The target was ATP synthase subunit delta from unclassified Gammaproteobacteria.

Target sequence: MAQATAARPYAKAAFSIAQKTNQLREWARFLETARDLIQIRSVQEAIKNPMIPKVQKLDLLIDLLGEMSEPQKNFLMLLALYRRLFLFSDIAPIFDAYYREAKQIAAVLAVSAYPLSVEQEAQLKNALQRKLDKKIELSLRVDASILGGVILTVGDRVLDGSLKRRLMELHQQLRGK

Starting minibinder sequence: MRRRRSRYFRRFLRLLRRKGANRAFVELLVSVFPVLVRRVEKNGDSEESMKRVFRIVKRVLSKYGGIFREFFRPRRRRR

This is the structural model for those sequences.
């Protein structure tokens, strides 16, 4: 929570630049990749190593990230200068929230017992779009411990569609026979 | 799961063995490789994109292999 507070000005600045230059998608990918890199333990150890000069740590990250715009490179250099590279872990999700709000997009996580077919995924996405009156960014995960159905998370709300409870209730009824 | 990812990963491991990178550097590159692959797959280009990933890996091996030997030594005291 304290890191998220410190990260918000950076995320807002990045969003402002991305919006002004009409590069929201490109910035979202840059921040996501940077977050993923600095969450890797061996990368963290390289960044934290005081024996590695700051310029070489920065050059390593630049090379790993590949192509980036001059504003993106400047943003990375600014975070490196103030020793705030680890804030990418919080900057990226805050940027994504601004991005989804601007696009009228709802992020939905669907957890199911088995992989959904392409048809089922499309049906779920369409139903969510009608219910939420927004474009849907659907993320799928499989968790075999739920025996069926789908658990939906929209923002911080959970809609419990798990079939596990229903099957257990039906199973109890049938066992009485 | 894509069979192409498995082929590229095996090719990547062969590259690491031929270059003789130290253990800490190998661990970093193995950990980073999936992130690089995921980034290029989001662009929807497979063959050309993977050439870019290997270009990054080769550049990083060339530029930073010495740095990792000099500054990033493995810790002893593992059981």
């Amino acid at each position: 929570m304290a890191q998220a507070t410190a990260a918000r000005p950076y995320a807002k600045a990045a969003f402002s630049i991305a919006q002004k230059t009409n590069q929201l998608r490109e910035w979202a990918r840059f921040l996501e990749t940077a977050r993923d890199l600095i969450q890797i333990r061996s990368v963290q150890e390289a960044i934290k190593n005081p024996m590695i000069p700051k310029v070489q740590k920065l050059d390593l990250l630049i090379d790993l990230l590949g192509e980036m715009s001059e504003p993106q490179k400047n943003f990375l250099m600014l975070l490196a200068l103030y020793r705030r590279l680890f804030l990418f872990s919080d900057i990226a999700p805050i940027f994504d929230a601004y991005y989804r709000e601007a696009k009228q997009i709802a992020a939905v996580l669907a957890v199911s017992a088995y992989p959904l077919s392409v048809e089922q995924e499309a049906q779920l996405k369409n139903a969510l779009q009608r219910k939420l009156d927004k474009k849907i960014e659907l993320s799928l995960r499989v968790d075999a411990s739920i025996l069926g159905g789908v658990i939906l998370t929209v923002g911080d709300r959970v809609l419990d569609g798990s079939l596990k409870r229903r099957l257990m209730e039906l199973h109890q009824q049938l066992r009485g026979k | 799961m894509r069979r192409r990812r498995s082929r590229y990963f095996r090719r990547f491991l062969r590259l690491l063995r031929r270059k003789g990178a130290n253990r800490a550097f190998v661990e970093l590159l193995v950990s980073v490789f999936p992130v690089l692959v995921r980034r290029v797959e989001k662009n929807g280009d497979s063959e050309e994109s993977m050439k870019r990933v290997f270009r990054i890996v080769k550049r990083v091996l060339s530029k930073y292999g010495g740095i990792f030997r000099e500054f990033f030594r493995p810790r002893r005291r593992r059981r």

All structures and binding effects here were computed rather than measured.

Trial 1 made R38K/R39L/V60H. Binder Arg38 had formed a salt bridge with target Asp36, Arg39 had touched target Thr33 and hydrogen-bonded to the backbone of Leu65 and Glu67, and Val60 had grazed target Leu60, Asp63 and Leu64. Taken as a set, the edits were predicted to strongly disfavor binding. No reliable pose emerged, so contacts could not explain why.

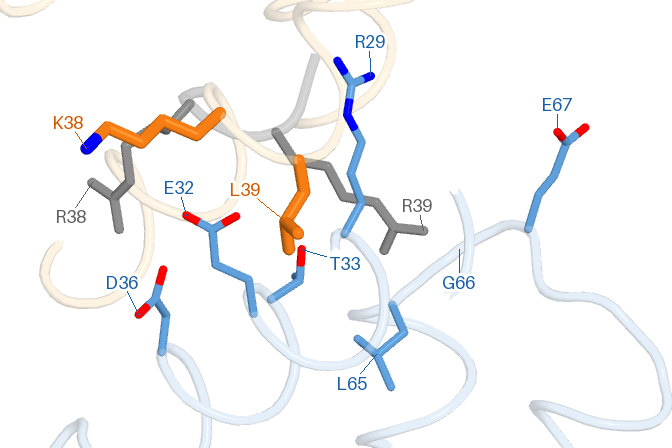
R39L and R38K laid onto the earlier pose near target Thr33, Asp36 and Leu65, with old side chains gray, new ones orange and target residues blue. Here and below, any dashes link polar atoms that lie close in one sampled model; the text goes by what most predictions agree on, which may be fewer bonds.

Trial 2 made L28M/R39Q/F71W. Binder Leu28 had rested on target Ser42 and Val43, Arg39 on Thr33, and Phe71 on Met51 and Ile52. With these edits, the modelled complex was about as stable as before, and the starting design stayed. Met28 additionally reached target Leu60, Gln39 met Arg29 and Thr33 but lost the backbone hydrogen bonds, and Trp71 lay against Ile52 and Gln56. Gains and losses may have cancelled.

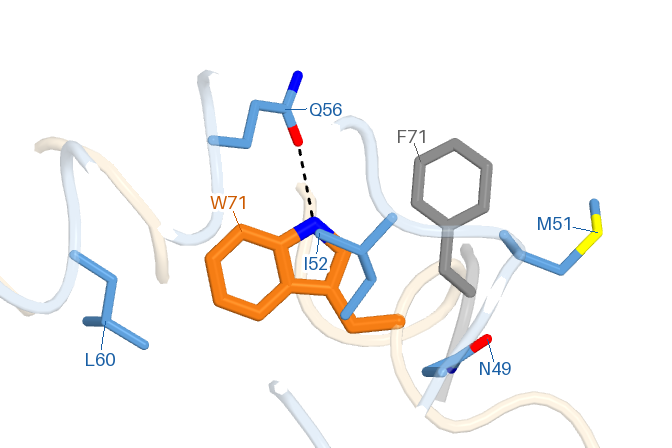
F71W near target Met51, Ile52 and Gln56.

Trial 3 made L28F/V32W/Y64V. Binder Leu28 had touched target Ser42 and Val43, Val32 had met Leu37, and Tyr64 had packed and hydrogen-bonded at Asp59, Leu60 and Asp63. Compared with the running best, predicted binding was far weaker. The variant could not be placed confidently; tryptophan may have been too bulky, or valine too short to replace tyrosine.

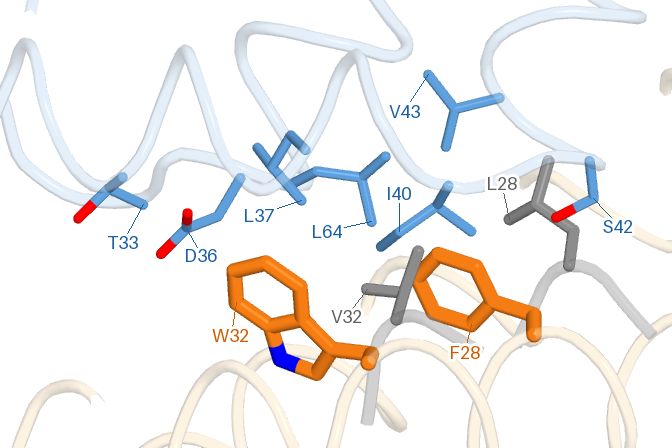
V32W and L28F near target Leu37, Ile40, Ser42 and Val43.

Trial 4 made N43W/D45E/F71Y. Binder Asn43, on helix 2, had hydrogen-bonded to target Arg29, loop residue Asp45 had lacked a steady partner, and Phe71, on helix 3, had touched target Asn49, Met51 and Ile52. The variant performed better in prediction and became the running best. Trp43 spread over target Arg25, Ala28, Arg29 and Tyr99, Glu45 formed a salt bridge with Arg29, and Tyr71 reached Pro53. The broad indole and longer acid plausibly both suited this arginine-rich patch.

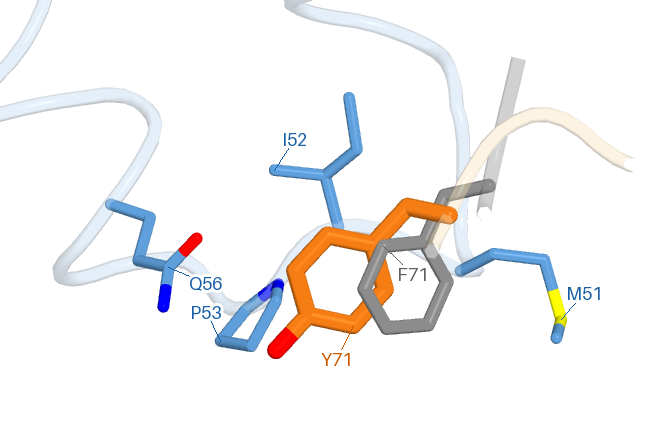
F71Y near target Met51, Ile52 and Pro53.

Trial 5 made L36F/E45Q/F72V. Binder Leu36 had grazed target Leu64, Glu45 had paired with target Arg29, and Phe72 had held no steady contact in this design. Carrying these edits, the binder formed a far weaker predicted interaction than the running best. Phe36 settled against target Leu64 and Val72 skimmed Asn49 and Ile52, while neutral Gln45 lost the salt bridge, perhaps part of the cost.

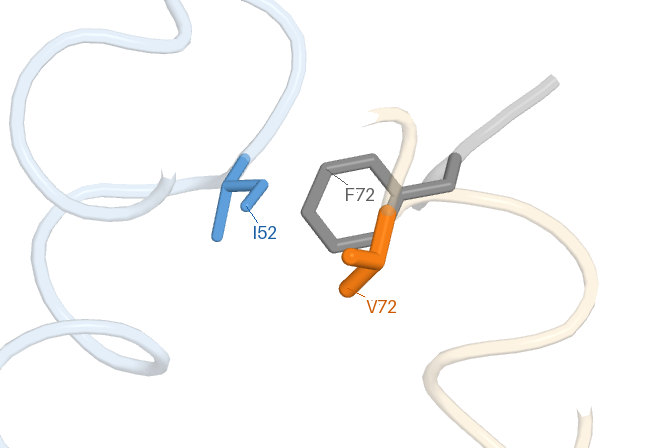
F72V near target Ile52, with the old binder laid onto the new pose.

Trial 6 made W43N/Y71R/F72Y. Binder Trp43 had covered the target's Arg25 patch, Tyr71 had lain on target Met51, Ile52 and Pro53, and Phe72 had been unengaged. Computed binding was weaker. Asn43 only hydrogen-bonded to target Arg29, and neither Arg71 nor Tyr72 found a steady partner, suggesting that the lost aromatic packing mattered.

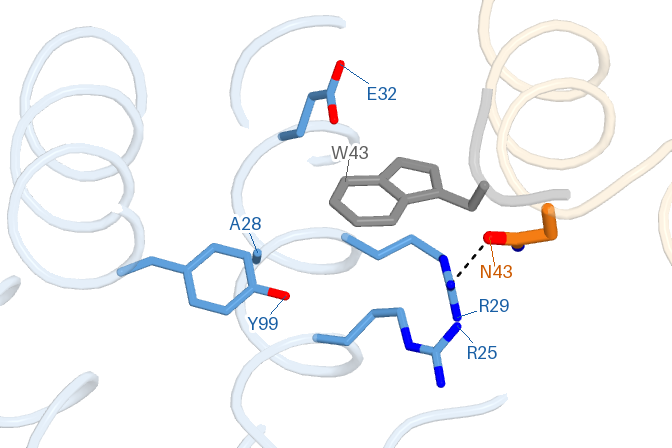
W43N near target Arg25, Ala28, Arg29 and Tyr99.

Trial 7 made S31I/Y64W/Y71A/F72N. Binder Ser31 had brushed target Ile40 and Ser42, Tyr64 had engaged Asp59, Leu60 and Asp63, and Tyr71 had covered the Met51 loop; binder Phe72 had lacked a partner. Together, the edits appeared in the model to strongly disfavor binding. Without a dependable pose, the cause remained open.

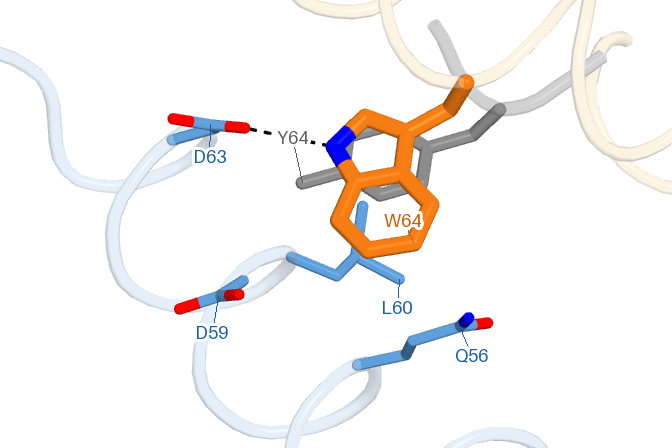
Y64W near target Asp59, Leu60 and Asp63.

Trial 8 made K42L/E45N/Y71R. Binder Lys42 and Glu45 had formed salt bridges with target Glu32 and Arg29, respectively, and Tyr71 had covered the target's Met51 loop. With these edits, the complex was predicted to be far less stable. None of the new residues held a steady contact, so lost charge pairing and ring packing were both plausible causes.

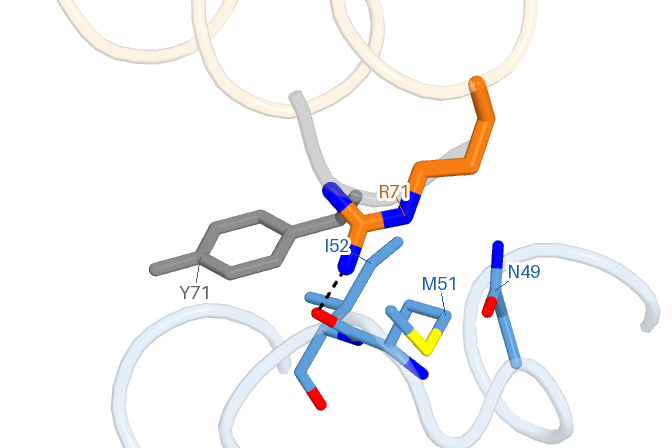
Y71R near target Asn49, Met51 and Ile52, with the old binder laid onto the new pose.

Trial 9 made R38F/I56V/Y71L. Binder Arg38 had grazed target Asp36, Ile56 had rested on Leu64 and Gly66, and Tyr71 on the Met51 loop. Relative to the running best, modelled binding was far weaker. Phe38 only brushed target Glu32, Val56 lost Gly66, and Leu71 merely skimmed the loop. The smaller side chains at 56 and 71 probably filled their sites less well.

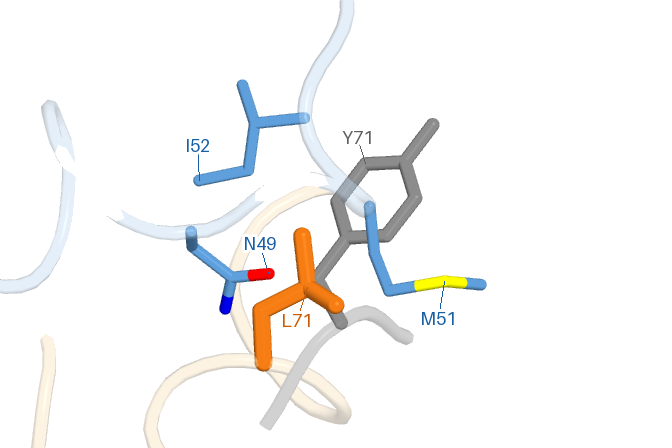
Y71L near target Asn49, Met51 and Ile52, with the old binder laid onto the new pose.

Trial 10 made V32A/K42A/W43Y/I56R. Binder Val32 had touched target Leu37, Ile40 and Leu64, Lys42 had paired with Glu32, Trp43 had covered the Arg25 patch, and Ile56 had met Leu64 and Gly66. The variant performed far worse than the running best in prediction. Ala32 hardly reached its neighbors, Ala42 lost the salt bridge, and Tyr43 retained only target Arg29. Arg56 stretched along target Asp63 to Gly66, apparently without compensating.

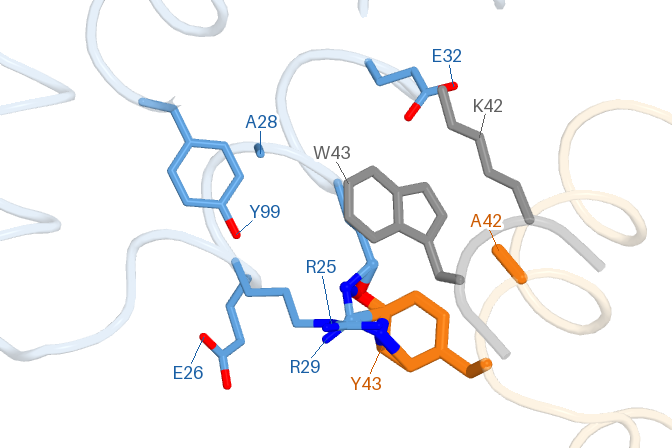
W43Y and K42A near target Arg25, Arg29, Glu32 and Tyr99.

Trial 11 made L28F/R39S/S49A. Binder Leu28 had touched target Ser42 and Val43, Arg39 had engaged target Arg29, Thr33 and the Leu65 backbone, and Ser49 had lacked a partner. Carrying these edits, the binder formed a stronger predicted interaction and became the running best. Phe28 extended to target Leu60 and Leu64, Ser39 hydrogen-bonded to Thr33, and binder Ala49 stayed unengaged. The ring likely suited those hydrophobic leucines, which pointed to V32W or Y64V as the liability in trial 3.

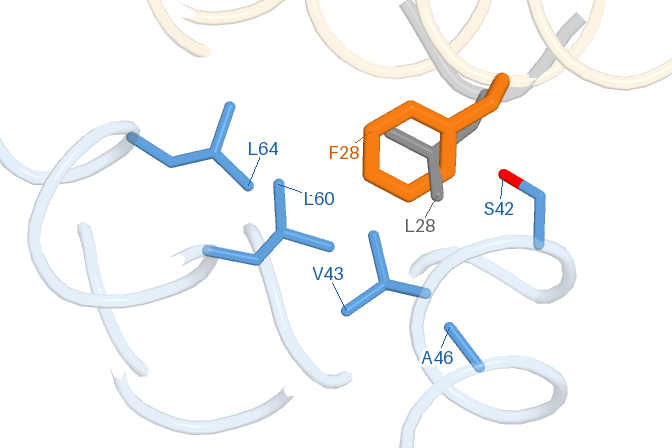
L28F near target Ser42, Val43, Leu60 and Leu64.

Trial 12 made V32A/I56F/F72S. Binder Val32 had leaned on target Leu37, Ile56 on Leu64 and Gly66, and Phe72, by now, on Glu45, Ala46 and Ile52. Computed binding was far weaker. No trustworthy pose resulted, leaving lost packing at 32 and 72, or crowding at 56, as conjectures.

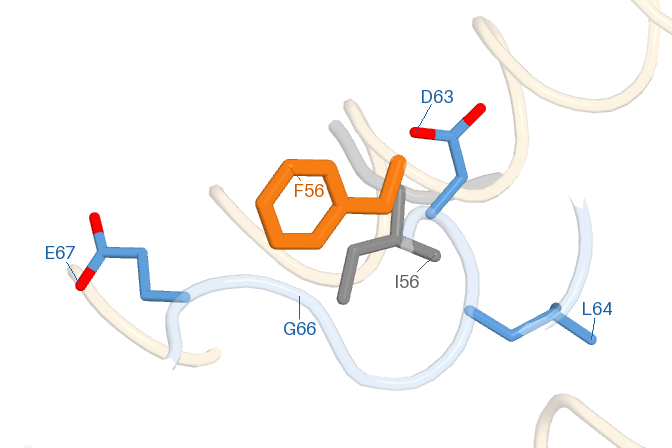
I56F near target Asp63, Leu64 and Gly66.

Trial 13 made L36I/G44Y/K63N/I67N. Binder Leu36 and Gly44 had grazed target Leu64 and Arg25, respectively, Lys63 had paired with target Asp63, and Ile67 had touched target Ile52 and Gln56. As a group, the edits were predicted to strongly disfavor binding. Ile36 changed little and Tyr44 engaged target Arg29, but Asn63 reduced a salt bridge to a hydrogen bond and Asn67 lost contact. Those losses probably outweighed the gain.

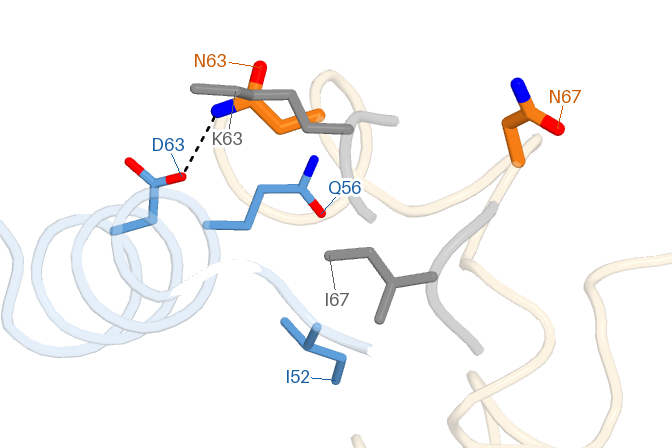
K63N and I67N near target Ile52, Gln56 and Asp63.

Trial 14 made F28E/I56M/Y71S. Binder Phe28 had covered target Ser42, Val43, Leu60 and Leu64, Ile56 had met Leu64 and Gly66, and Tyr71 had packed and hydrogen-bonded along the Met51 loop. With these edits, the modelled complex was far less stable. Glu28 only hydrogen-bonded to target Ser42, Met56 traded Gly66 for Asp63, and Ser71 just brushed target Glu45. An acid likely fitted the hydrophobic patch poorly, and serine offered little packing surface.

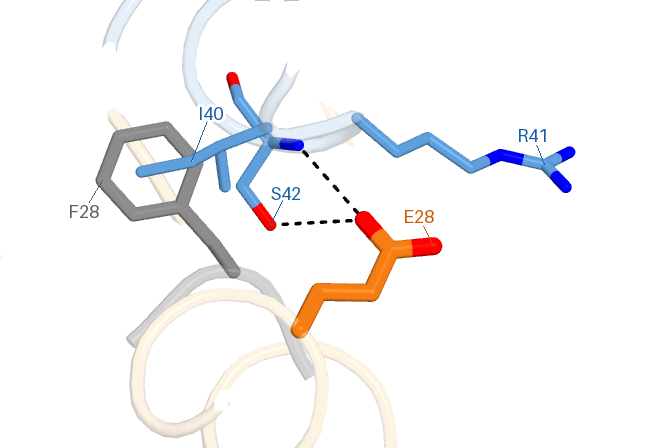
F28E near target Ile40, Arg41 and Ser42, with the old binder laid onto the new pose.

Trial 15 made V40A/S46G/Y64H/R75P. Of these binder residues, only Tyr64 had held steady contacts, with target Asp59, Leu60 and Asp63. Against the running best, predicted binding was stronger, and the edits were kept. His64 retained the packing and the Asp63 hydrogen bond but lost the backbone bonds. Binder Val60 and Lys63 gained packing against target Asp63, and Trp43 a hydrogen bond to target Glu32. The smaller polar ring may have allowed a closer fit, though the other edits could have acted indirectly.

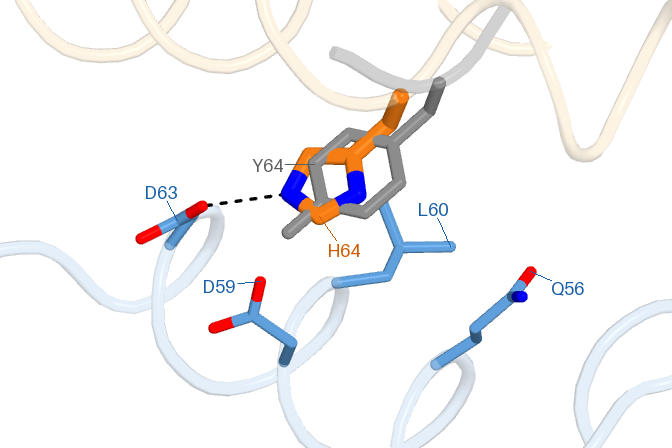
Y64H near target Asp59, Leu60 and Asp63.

Trial 16 made S39D/I67F/F72L/R76G. Binder Ser39 had hydrogen-bonded to target Thr33, Ile67 had touched target Ile52, Gln56 and Leu60, Phe72 had met target Glu45, Ala46 and Ile52, and Arg76 had been unengaged. The variant was predicted to perform worse than the running best. Asp39 added a salt bridge to target Arg29 and Phe67 kept the same partners, but Leu72 made only glancing contact, and binder Lys42 and Trp43 lost some packing. That loosening may have outweighed the added charge pairing.

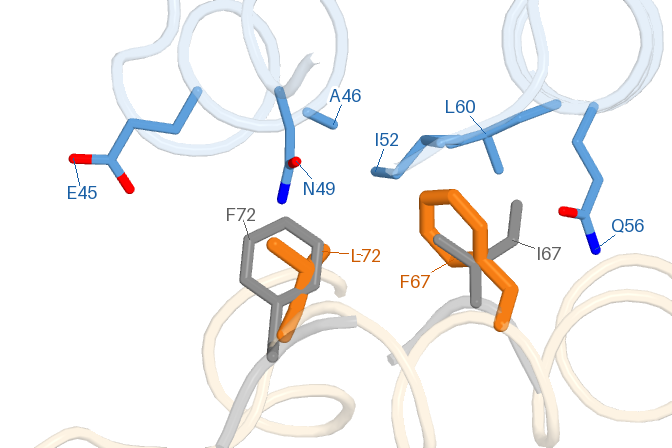
I67F and F72L near target Ala46, Ile52, Gln56 and Leu60.

The overall best came from trial 15 and carried L28F/R39S/V40A/N43W/D45E/S46G/S49A/Y64H/F71Y/R75P. It was predicted to bind far better than the start, with a confidently modelled interface.

Final sequence: MRRRRSRYFRRFLRLLRRKGANRAFVEFLVSVFPVLVRSAEKWGEGEEAMKRVFRIVKRVLSKHGGIFREYFRPPRRRR

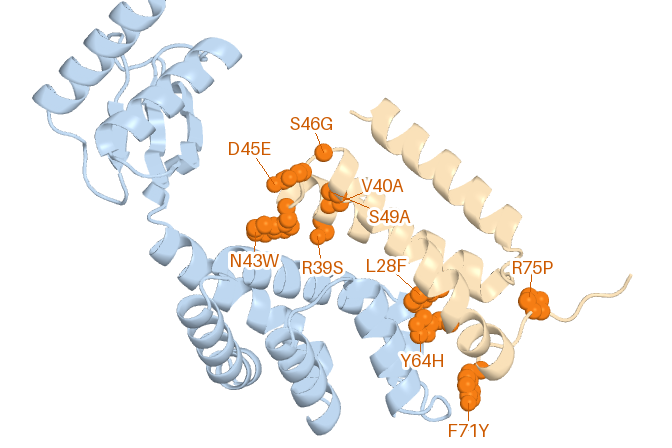
The whole final complex, with the target pale blue, the binder pale orange and side chains that differ from the start as orange spheres.

Because edits always came in groups, preferences at single positions remained inferences. On binder helix 2, the predictions favored Phe28 against target Val43, Leu60 and Leu64, compact hydrophobic Val32 and Val35 around target Leu37, and broad Trp43 across target Arg25, Ala28, Arg29 and Tyr99. Small polar Ser31 and Ser39 supplied hydrogen bonds to target Ser42 and Thr33. On helix 3 and the following loop, the predictions favored aliphatic Ile56 and Val60 on target Leu64, His64 beside target Asp63, and hydrophobic Ile67 with aromatic Tyr71 and Phe72 around target Ile52. They also favored complementary charges: binder Lys42 for target Glu32, binder Arg59 and Lys63 for target Asp63, and possibly binder Glu45, although its salt bridge was absent from the final interface. They disfavored variants that neutralized the charges at 42, 45 or 63, resized Val32, shrank Trp43, removed the ring at 71 or 72, or put polar or charged side chains at 28, 56 or 67.